Designing a minibinder against a Clostridium STAS-like protein

The target was a STAS-like domain-containing protein from an unclassified Clostridium.

Target sequence: MENEIKLFDVISSNNAETPTQGDLAYNEILPIIRDFLVKEKRFYINFENINNITTAFLNNSIGKLFFELDGKKLEELMAFRGFVNQSQVKTLRHSIANAISLSRVNYKKVSN

Starting minibinder sequence: MSSEKYDFSGLSEEKLEYLRKYALLPAKIIVEYYKENPPKSEEDKELLEEAEALVEFLKKRYYN

The predicted pose of the binder on its target:
Amino acid sequence: MENEIKLFDVISSNNAETPTQGDLAYNEILPIIRDFLVKEKRFYINFENINNITTAFLNNSIGKLFFELDGKKLEELMAFRGFVNQSQVKTLRHSIANAISLSRVNYKKVSN
Amino acid sequence: MSSEKYDFSGLSEEKLEYLRKYALLPAKIIVEYYKENPPKSEEDKELLEEAEALVEFLKKRYYN
């Protein structure tokens, strides 16, 4: 039996876009994920049937887990699967670029 | 320093917490996506490399 949370089943929508959706998803998945961590079971967040996803949704749904639960166990046990298209991933690249820019890290190549 | 293509080591703890809070999860998702969907363009290869560097740094700093 595979340990998996299908995001589509949690939010009943193809679009994971709003902070409110994120908060509702968080409340639903939190006790399930807490149980996985207590039992030290690996699990997957599955993105099948999600066409659009935003960082606002991710922060409020999954990101909040890192501040409520043991972040080390989350890092070790939680993984992601089920992406159906590259646009889901490309939306997330802006979050990384913005975060790096705000941190003032020079992420252009450094000559060695 | 052959491993220092992306250098995060000079950041304040506040900035590192910001990266952990807002960039770690997107970076992990990007890395895991490209494991199953190898990048084809140079732009996508650079995105993966950047995401991998960020994940590795934060994991080492906070979860190692």
């Amino acid at each position: 039996m595979e340990n998996e949370i299908k995001l589509f089943d949690v939010i009943s929508s193809n679009n994971a876009e709003t902070p409110t959706q994120g908060d509702l998803a968080y409340n639903e998945i939190l006790p399930i994920i807490r149980d996985f961590l207590v039992k030290e079971k690996r699990f997957y967040i599955n993105f099948e049937n999600i066409n659009n996803i935003t960082t606002a949704f991710l922060n409020n749904s999954i990101g909040k887990l890192f501040f409520e639960l043991d972040g080390k166990k989350l890092e070790e046990l939680m993984a992601f699967r089920g992406f159906v298209n590259q646009s889901q991933v490309k939306t997330l690249r802006h979050s990384i670029a913005n975060a790096i820019s705000l941190s003032r890290v020079n992420y252009k190549k450094v000559s060695n | 320093m052959s491993s220092e293509k992306y250098d995060f080591s000079g950041l304040s703890e506040e900035k590192l917490e910001y990266l952990r809070k807002y960039a770690l999860l997107p970076a992990k998702i990007i890395v895991e996506y490209y494991k199953e969907n190898p990048p084809k363009s140079e732009e996508d290869k650079e995105l993966l490399e950047e995401a991998e560097a960020l994940v590795e740094f934060l994991k080492k700093r906070y979860y190692n």

All the structures and effects described here were predicted by computer, and none was measured.

The first design was Ile29→Lys + Leu54→Phe, and its predicted effect on affinity was strongly detrimental. Ile29, on the binder's first helix, had sat among the target's Phe47, Leu58, Phe80, Phe83 and Leu92, while Leu54, on the second, only grazed target Ile96. The variant could not be placed reliably. Burying a charge among such oily residues is a likely cause, though the edits were not tested separately.

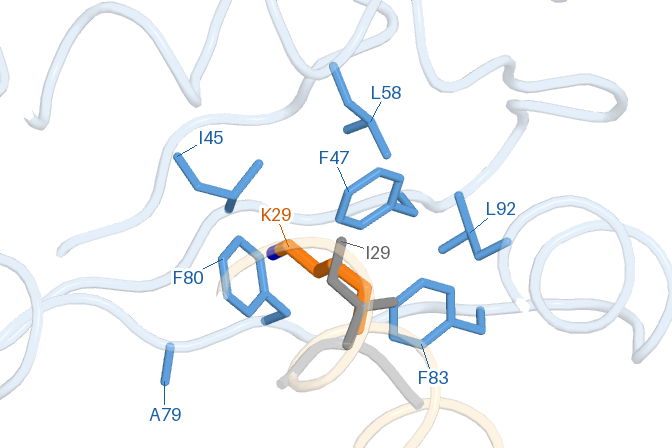
Ile29→Lys laid onto the earlier pose near target Phe47, Leu58, Phe80 and Leu92, with the old side chain gray, the new one orange and target residues blue. Throughout, dashed lines are the polar contacts of just the one model drawn; a bond that most other predictions lack is treated as absent in the text.

Lys15→Asp + Ile29→Thr behaved in the model as a compromised binder. Lys15 had rested against target Ser103, and again no dependable pose emerged. Threonine is branched like isoleucine but smaller and more polar, so it may have suited the hydrophobic pocket poorly. The charge reversal at 15 could also have contributed.

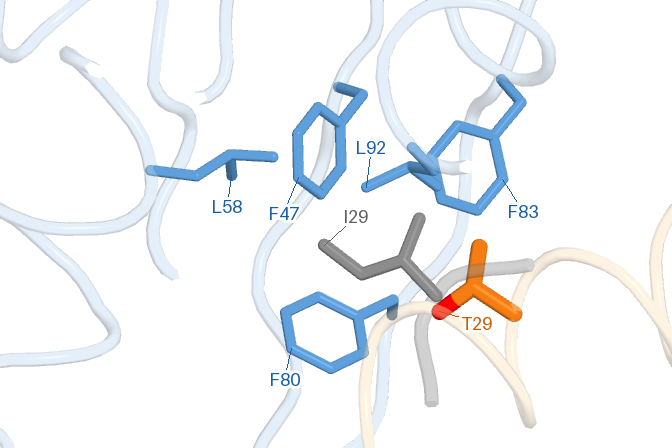
Ile29→Thr with target Phe47, Leu58, Phe80, Phe83 and Leu92.

Tyr22→Asp + Leu24→Phe + Leu54→Gly seemed not to matter for predicted binding, although the binder docked differently. Tyr22 had leaned on target Asn59, whereas Asp22 formed a salt bridge with target Arg104. Phe24 made a backbone hydrogen bond to target Glu75, and Gly54 had no lasting contact. The new interactions may simply have offset the old. The starting design remained the incumbent, the best so far, on which each new design was built.

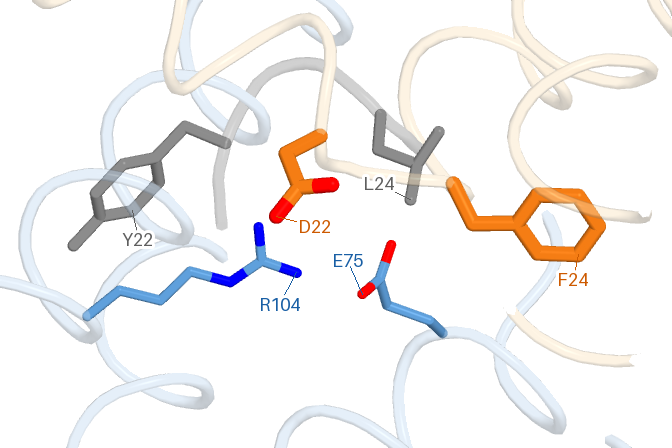
Tyr22→Asp + Leu24→Phe with target Glu75 and Arg104, the old binder laid onto the new pose.

The Leu25→Gln + Tyr33→Asp variant looked like a worse binder than the incumbent in the prediction. Leu25 had nestled against the target's Leu58, Ile62 and Phe80, and Tyr33 had covered its Phe83, Asn85, Gln86 and Val89. The variant's placement was uncertain, but both edits put polar groups on largely nonpolar surface, so either could have been costly.

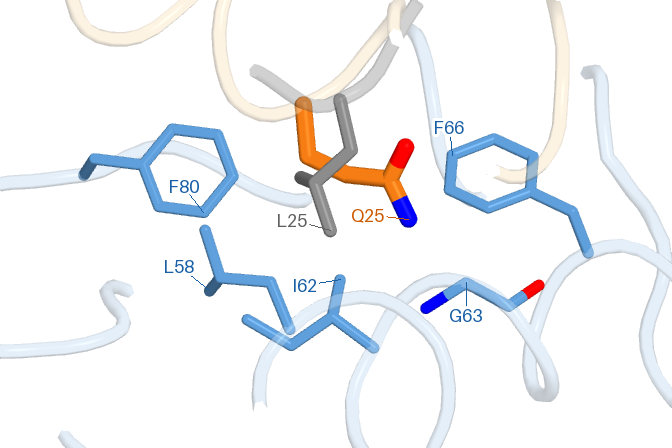
Leu25→Gln with target Leu58, Ile62, Phe66 and Phe80.

With Tyr22→Leu + Glu32→Ile, the binder was predicted to hold the target less firmly. Tyr22 had touched target Asn59, and Glu32 had lain along target Ala79 and Phe80, hydrogen bonding to the latter's backbone. No clear pose was found. Neither new side chain can form a hydrogen bond, which may have mattered most at 32.

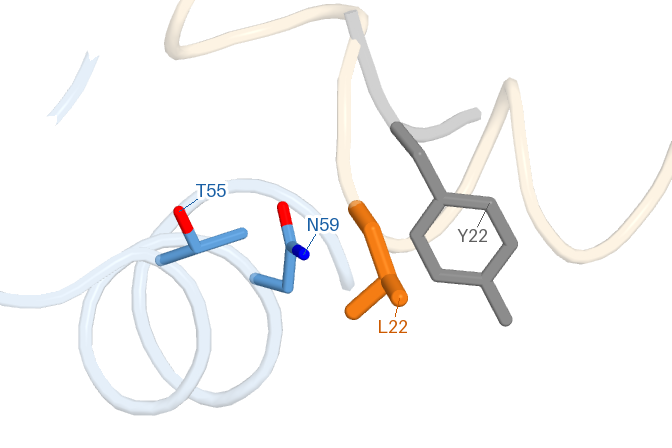
Tyr22→Leu with target Thr55 and Asn59.

For Pro26→Leu + Leu54→Val, no effect on affinity was expected. In a shifted pose, binder position 26 kept target Ile96 and exchanged Leu92 for Ser95, while Val54 reached target Ile96, Ile100 and Tyr107. Meanwhile the binder's Lys28 lost its salt bridge to target Glu75. Gains and losses apparently balanced, and the incumbent stayed.

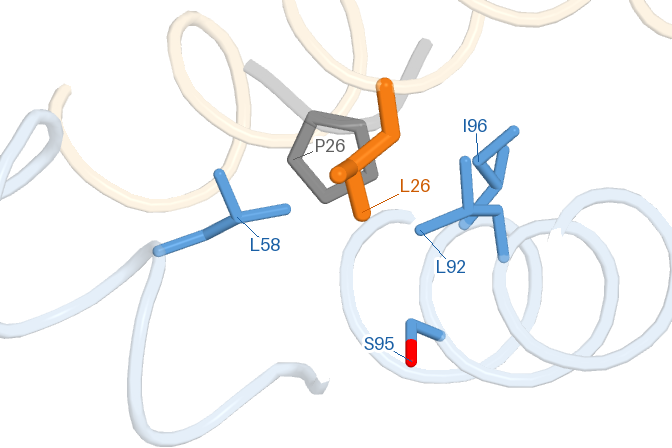
Pro26→Leu with target Leu58, Leu92, Ser95 and Ile96.

Leu25→Met + Pro26→Leu behaved as a binder equivalent to the incumbent in the model. Met25 kept the target's Ile62 and Phe80 and traded Leu58 for Phe66, and Leu26 again met target Ser95 and Ile96 as the pose shifted. Position 25 seemed able to accept another hydrophobic shape, but neither edit was kept.

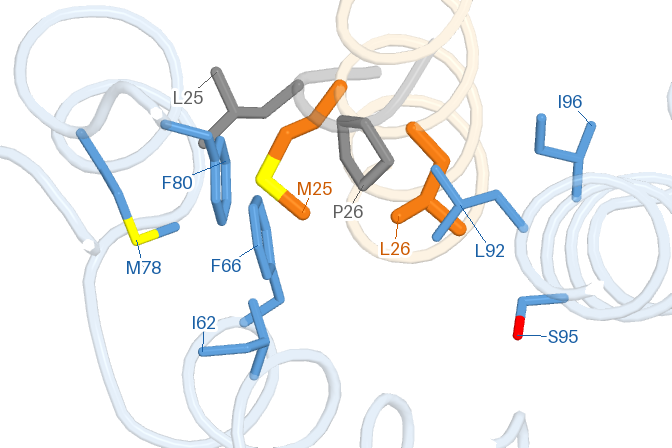
Leu25→Met + Pro26→Leu with target Ile62, Phe66, Phe80, Ser95 and Ile96, the old binder laid onto the new pose.

Glu4→Met + Glu32→Trp seemed to help predicted binding. Trp32 preserved the hydrogen bond to the backbone of target Phe80 and spread over target Arg81, Gly82 and Val84. Tryptophan offers a broad ring together with a hydrogen bond donor, a pairing that isoleucine lacked.

In the binder's N-terminal loop, Glu4 had made no stable contact, but Met4 lay against target Tyr107 and made a backbone hydrogen bond to it. The pose shifted, bringing binder Tyr6 onto target Ile100 and Arg104 and pairing the backbone of binder Asp7 with that of target Ser103. Either edit could have driven the gain, and both passed into the new incumbent.

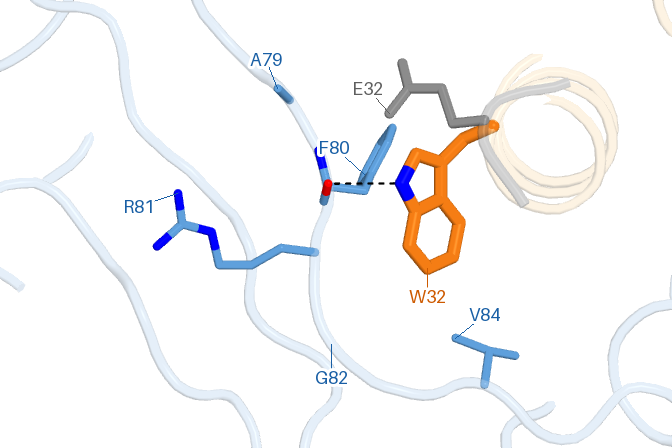
Glu32→Trp with target Phe80, Arg81, Gly82 and Val84.

The Asp7→Thr + Arg20→Gln variant looked, as modelled, like a far worse binder than the incumbent. Besides its backbone pairing, Asp7 had hydrogen bonded to target Asn106 and touched Tyr107, while Arg20 had lain on target Phe67. The variant found no trustworthy pose. Aspartate may have helped shape the loop, and arginine's flat, charged tip suits an aromatic ring, so both losses were plausible causes.

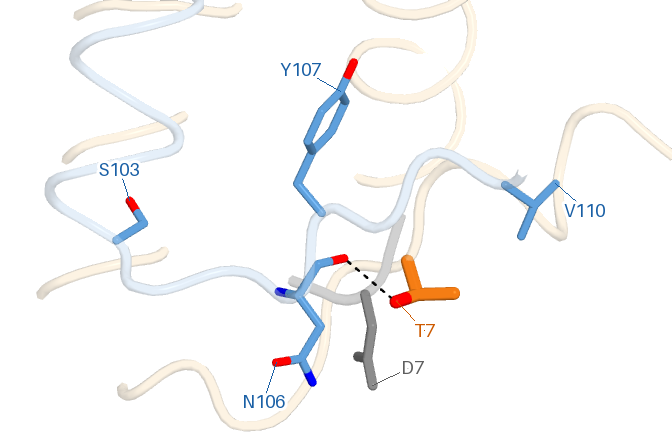
Asp7→Thr with target Ser103, Asn106 and Tyr107.

With Tyr22→Ala + Leu47→Gln, the binder was expected to hold the target much less firmly. Tyr22 had contacted target Asn59 through both packing and a backbone hydrogen bond. Leu47, on the second helix, had rested on target Lys90 and Arg93, whose long carbon stems can suit a leucine. The variant's position was unresolved. Since an earlier design had done without Tyr22 in another pose, the tyrosine could not simply be called essential.

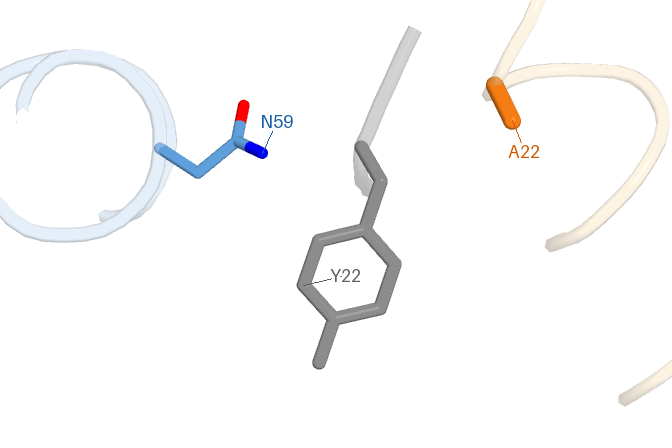
Tyr22→Ala laid onto the earlier pose beside target Asn59.

The expected effect of Ala23→Tyr + Glu46→Asp + Ala51→Phe on affinity was essentially none. Both alanines had only skimmed the target. Tyr23 now reached its Thr55, Ser95, Ile96 and Ala99, and Phe51 its Arg93, Ile96, Ala97 and Ile100. However, the shorter Asp46 lost the salt bridge to target Arg104, and the shifted pose broke binder Asp7's backbone bonds. These losses may have cancelled the added packing, and the edits were dropped.

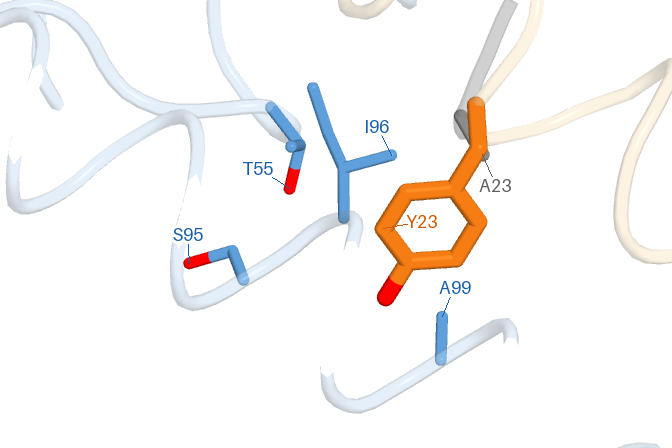
Ala23→Tyr with target Thr55, Ser95, Ile96 and Ala99.

Tyr6→Phe + Leu25→Val behaved computationally as an improved binder and became the incumbent. Phe6 touched target Ile100 and Arg104 just as tyrosine had. Val25 kept the target's Leu58 and Ile62 and exchanged Phe80 for Phe66, which binder Leu24 now reached too. The smaller valine may have let the helix settle against Phe66, though removing the hydroxyl at 6 might also have helped.

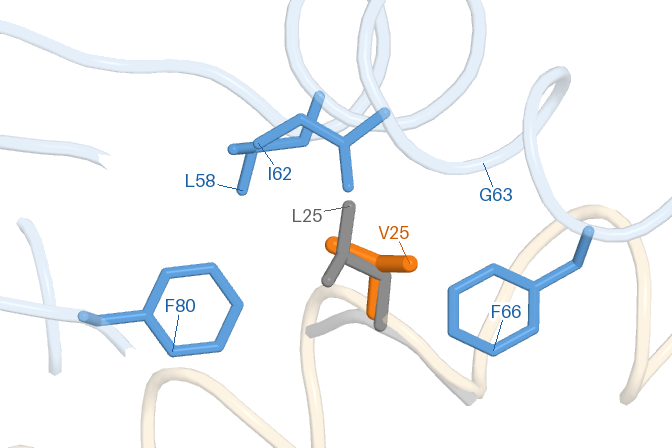
Leu25→Val with target Leu58, Ile62, Phe66 and Phe80.

Gly10→Asn + Tyr18→Phe + Leu24→Tyr appeared to help modelled binding. Tyr24 kept leucine's contact with target Phe66 and added packing and a hydrogen bond to target Glu75. A ring tipped with a hydroxyl suits a spot where an aromatic residue adjoins an acid. Neither Asn10 nor Phe18 touched the target consistently, making Tyr24 the likeliest contributor, although it was never tested alone. All three edits were carried forward.

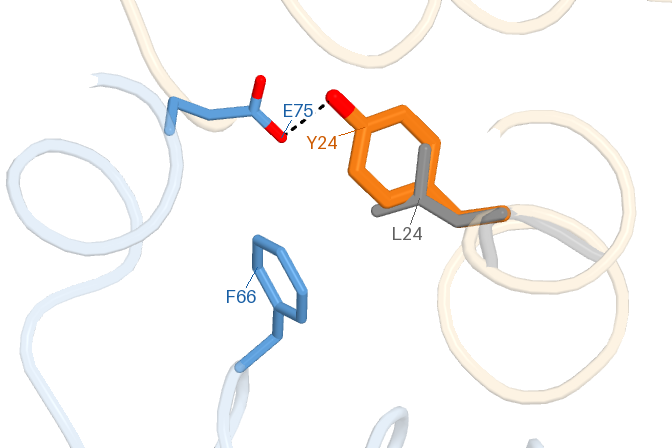
Leu24→Tyr with target Phe66 and Glu75.

The Lys15→Val + Leu19→Pro variant was predicted to be a worse binder than the incumbent. Where Lys15 had only brushed target Asn98, Val15 met target Leu102 and Asn106. But Pro19 all but gave up leucine's contact with target Ala99, and binder Tyr24 stopped packing against target Glu75. Proline lacks a backbone NH and may have disturbed the first helix here.

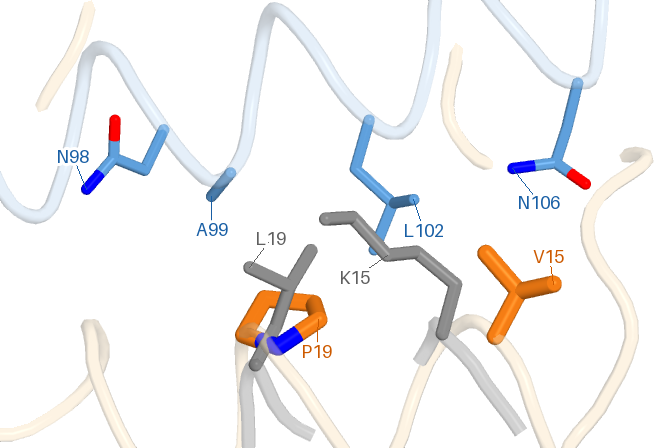
Lys15→Val + Leu19→Pro with target Asn98, Ala99, Leu102 and Asn106.

With Tyr33→Met + Lys59→Gly, the modelled binder held the target less firmly. Met33 kept the target's Val84 and Val89 but swapped Gln86 for Gln88, and Gly59 lost lysine's faint contact with target Glu75. Binder Val25 also left target Leu58. A flexible methionine may have covered this patch less well than a ring, or glycine may have loosened the second helix.

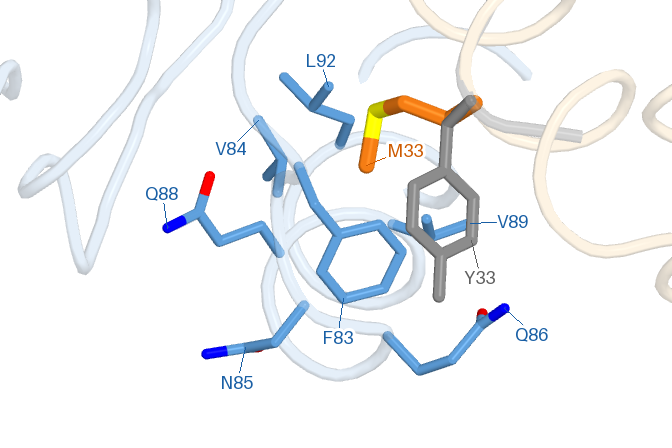
Tyr33→Met with target Val84, Gln86, Gln88 and Val89.

The computed effect of Asp7→Ser + Tyr34→Phe + Tyr63→His on affinity was severely detrimental. Ser7 touched target Asn106 but lost the backbone pairing with target Ser103. Near the binder's C-terminus, Tyr63 had covered target Phe66, Gly71 and Glu75, whereas His63 merely skirted Lys72 and Glu75. Phe34 gained firmer contact with target Val89. Weakening both ends of the binder at once probably outweighed that gain.

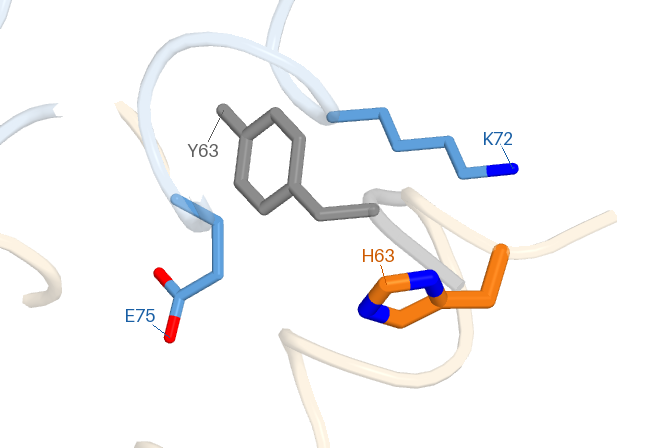
Tyr63→His with target Lys72 and Glu75, the old binder laid onto the new pose.

Phe8→Tyr + Arg20→Glu behaved in the prediction as a badly compromised binder. Phe8 had fitted against the target's Ala99, Ile100 and Ser103, but Tyr8 lay on Val105 instead, perhaps because its hydroxyl did not suit the original site. Glu20 still touched target Phe67, though a negative charge is a poorer partner for a ring face. Binder Tyr63 also slipped off target Phe66 and Gly71.

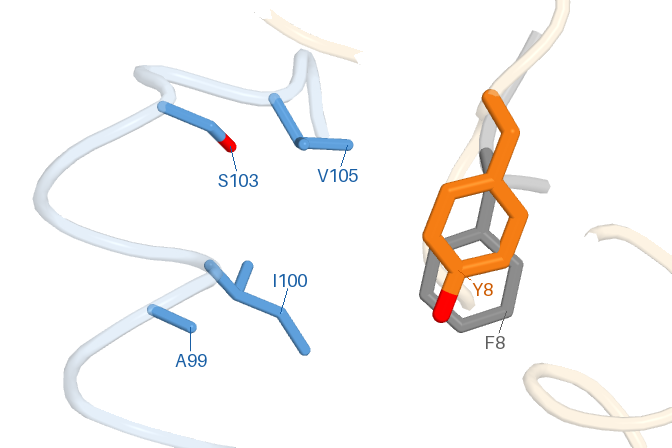
Phe8→Tyr with target Ala99, Ile100, Ser103 and Val105.

The best design overall therefore carried Glu4→Met + Tyr6→Phe + Gly10→Asn + Tyr18→Phe + Leu24→Tyr + Leu25→Val + Glu32→Trp. It was predicted to bind far better than the starting design, with a confidently modelled interface.

Final sequence: MSSMKFDFSNLSEEKLEFLRKYAYVPAKIIVWYYKENPPKSEEDKELLEEAEALVEFLKKRYYN

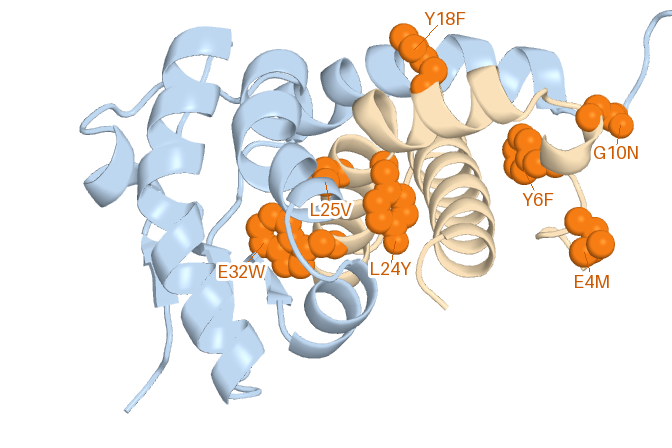
The final complex, with the target pale blue, the binder pale orange and side chains that differ from the start as orange spheres.

The predictions favored a first helix that filled the target's hydrophobic surface, with binder Val25 against Leu58, Ile62 and Phe66, and binder Ile29 against Phe47, Leu58, Phe80 and Leu92. Around that core they favored aromatic side chains able to hydrogen bond: Trp32 along target Phe80 to Phe83, Tyr24 and Tyr63 at target Phe66 and Glu75, and Tyr33 over target Val84, Gln86 and Val89.

The favored binder also laid Phe6 and Phe8 against target Ile100, with Asp7 paired to the backbone of target Ser103. It kept Arg20 on target Phe67 and Leu47 on target Lys90 and Arg93, while its Asp44, Glu46 and Glu50 met the target's Lys90, Arg93 and Arg104.

Because edits always came in groups, the warnings are inferences. The predictions disfavored designs with polar or charged residues at binder positions 25 and 29, a lost ring at 33, proline at 19, tyrosine at 8, histidine at 63, or replacements for Asp7 and Arg20. Extra bulk brought no predicted benefit when it came at the expense of existing hydrogen bonds and salt bridges.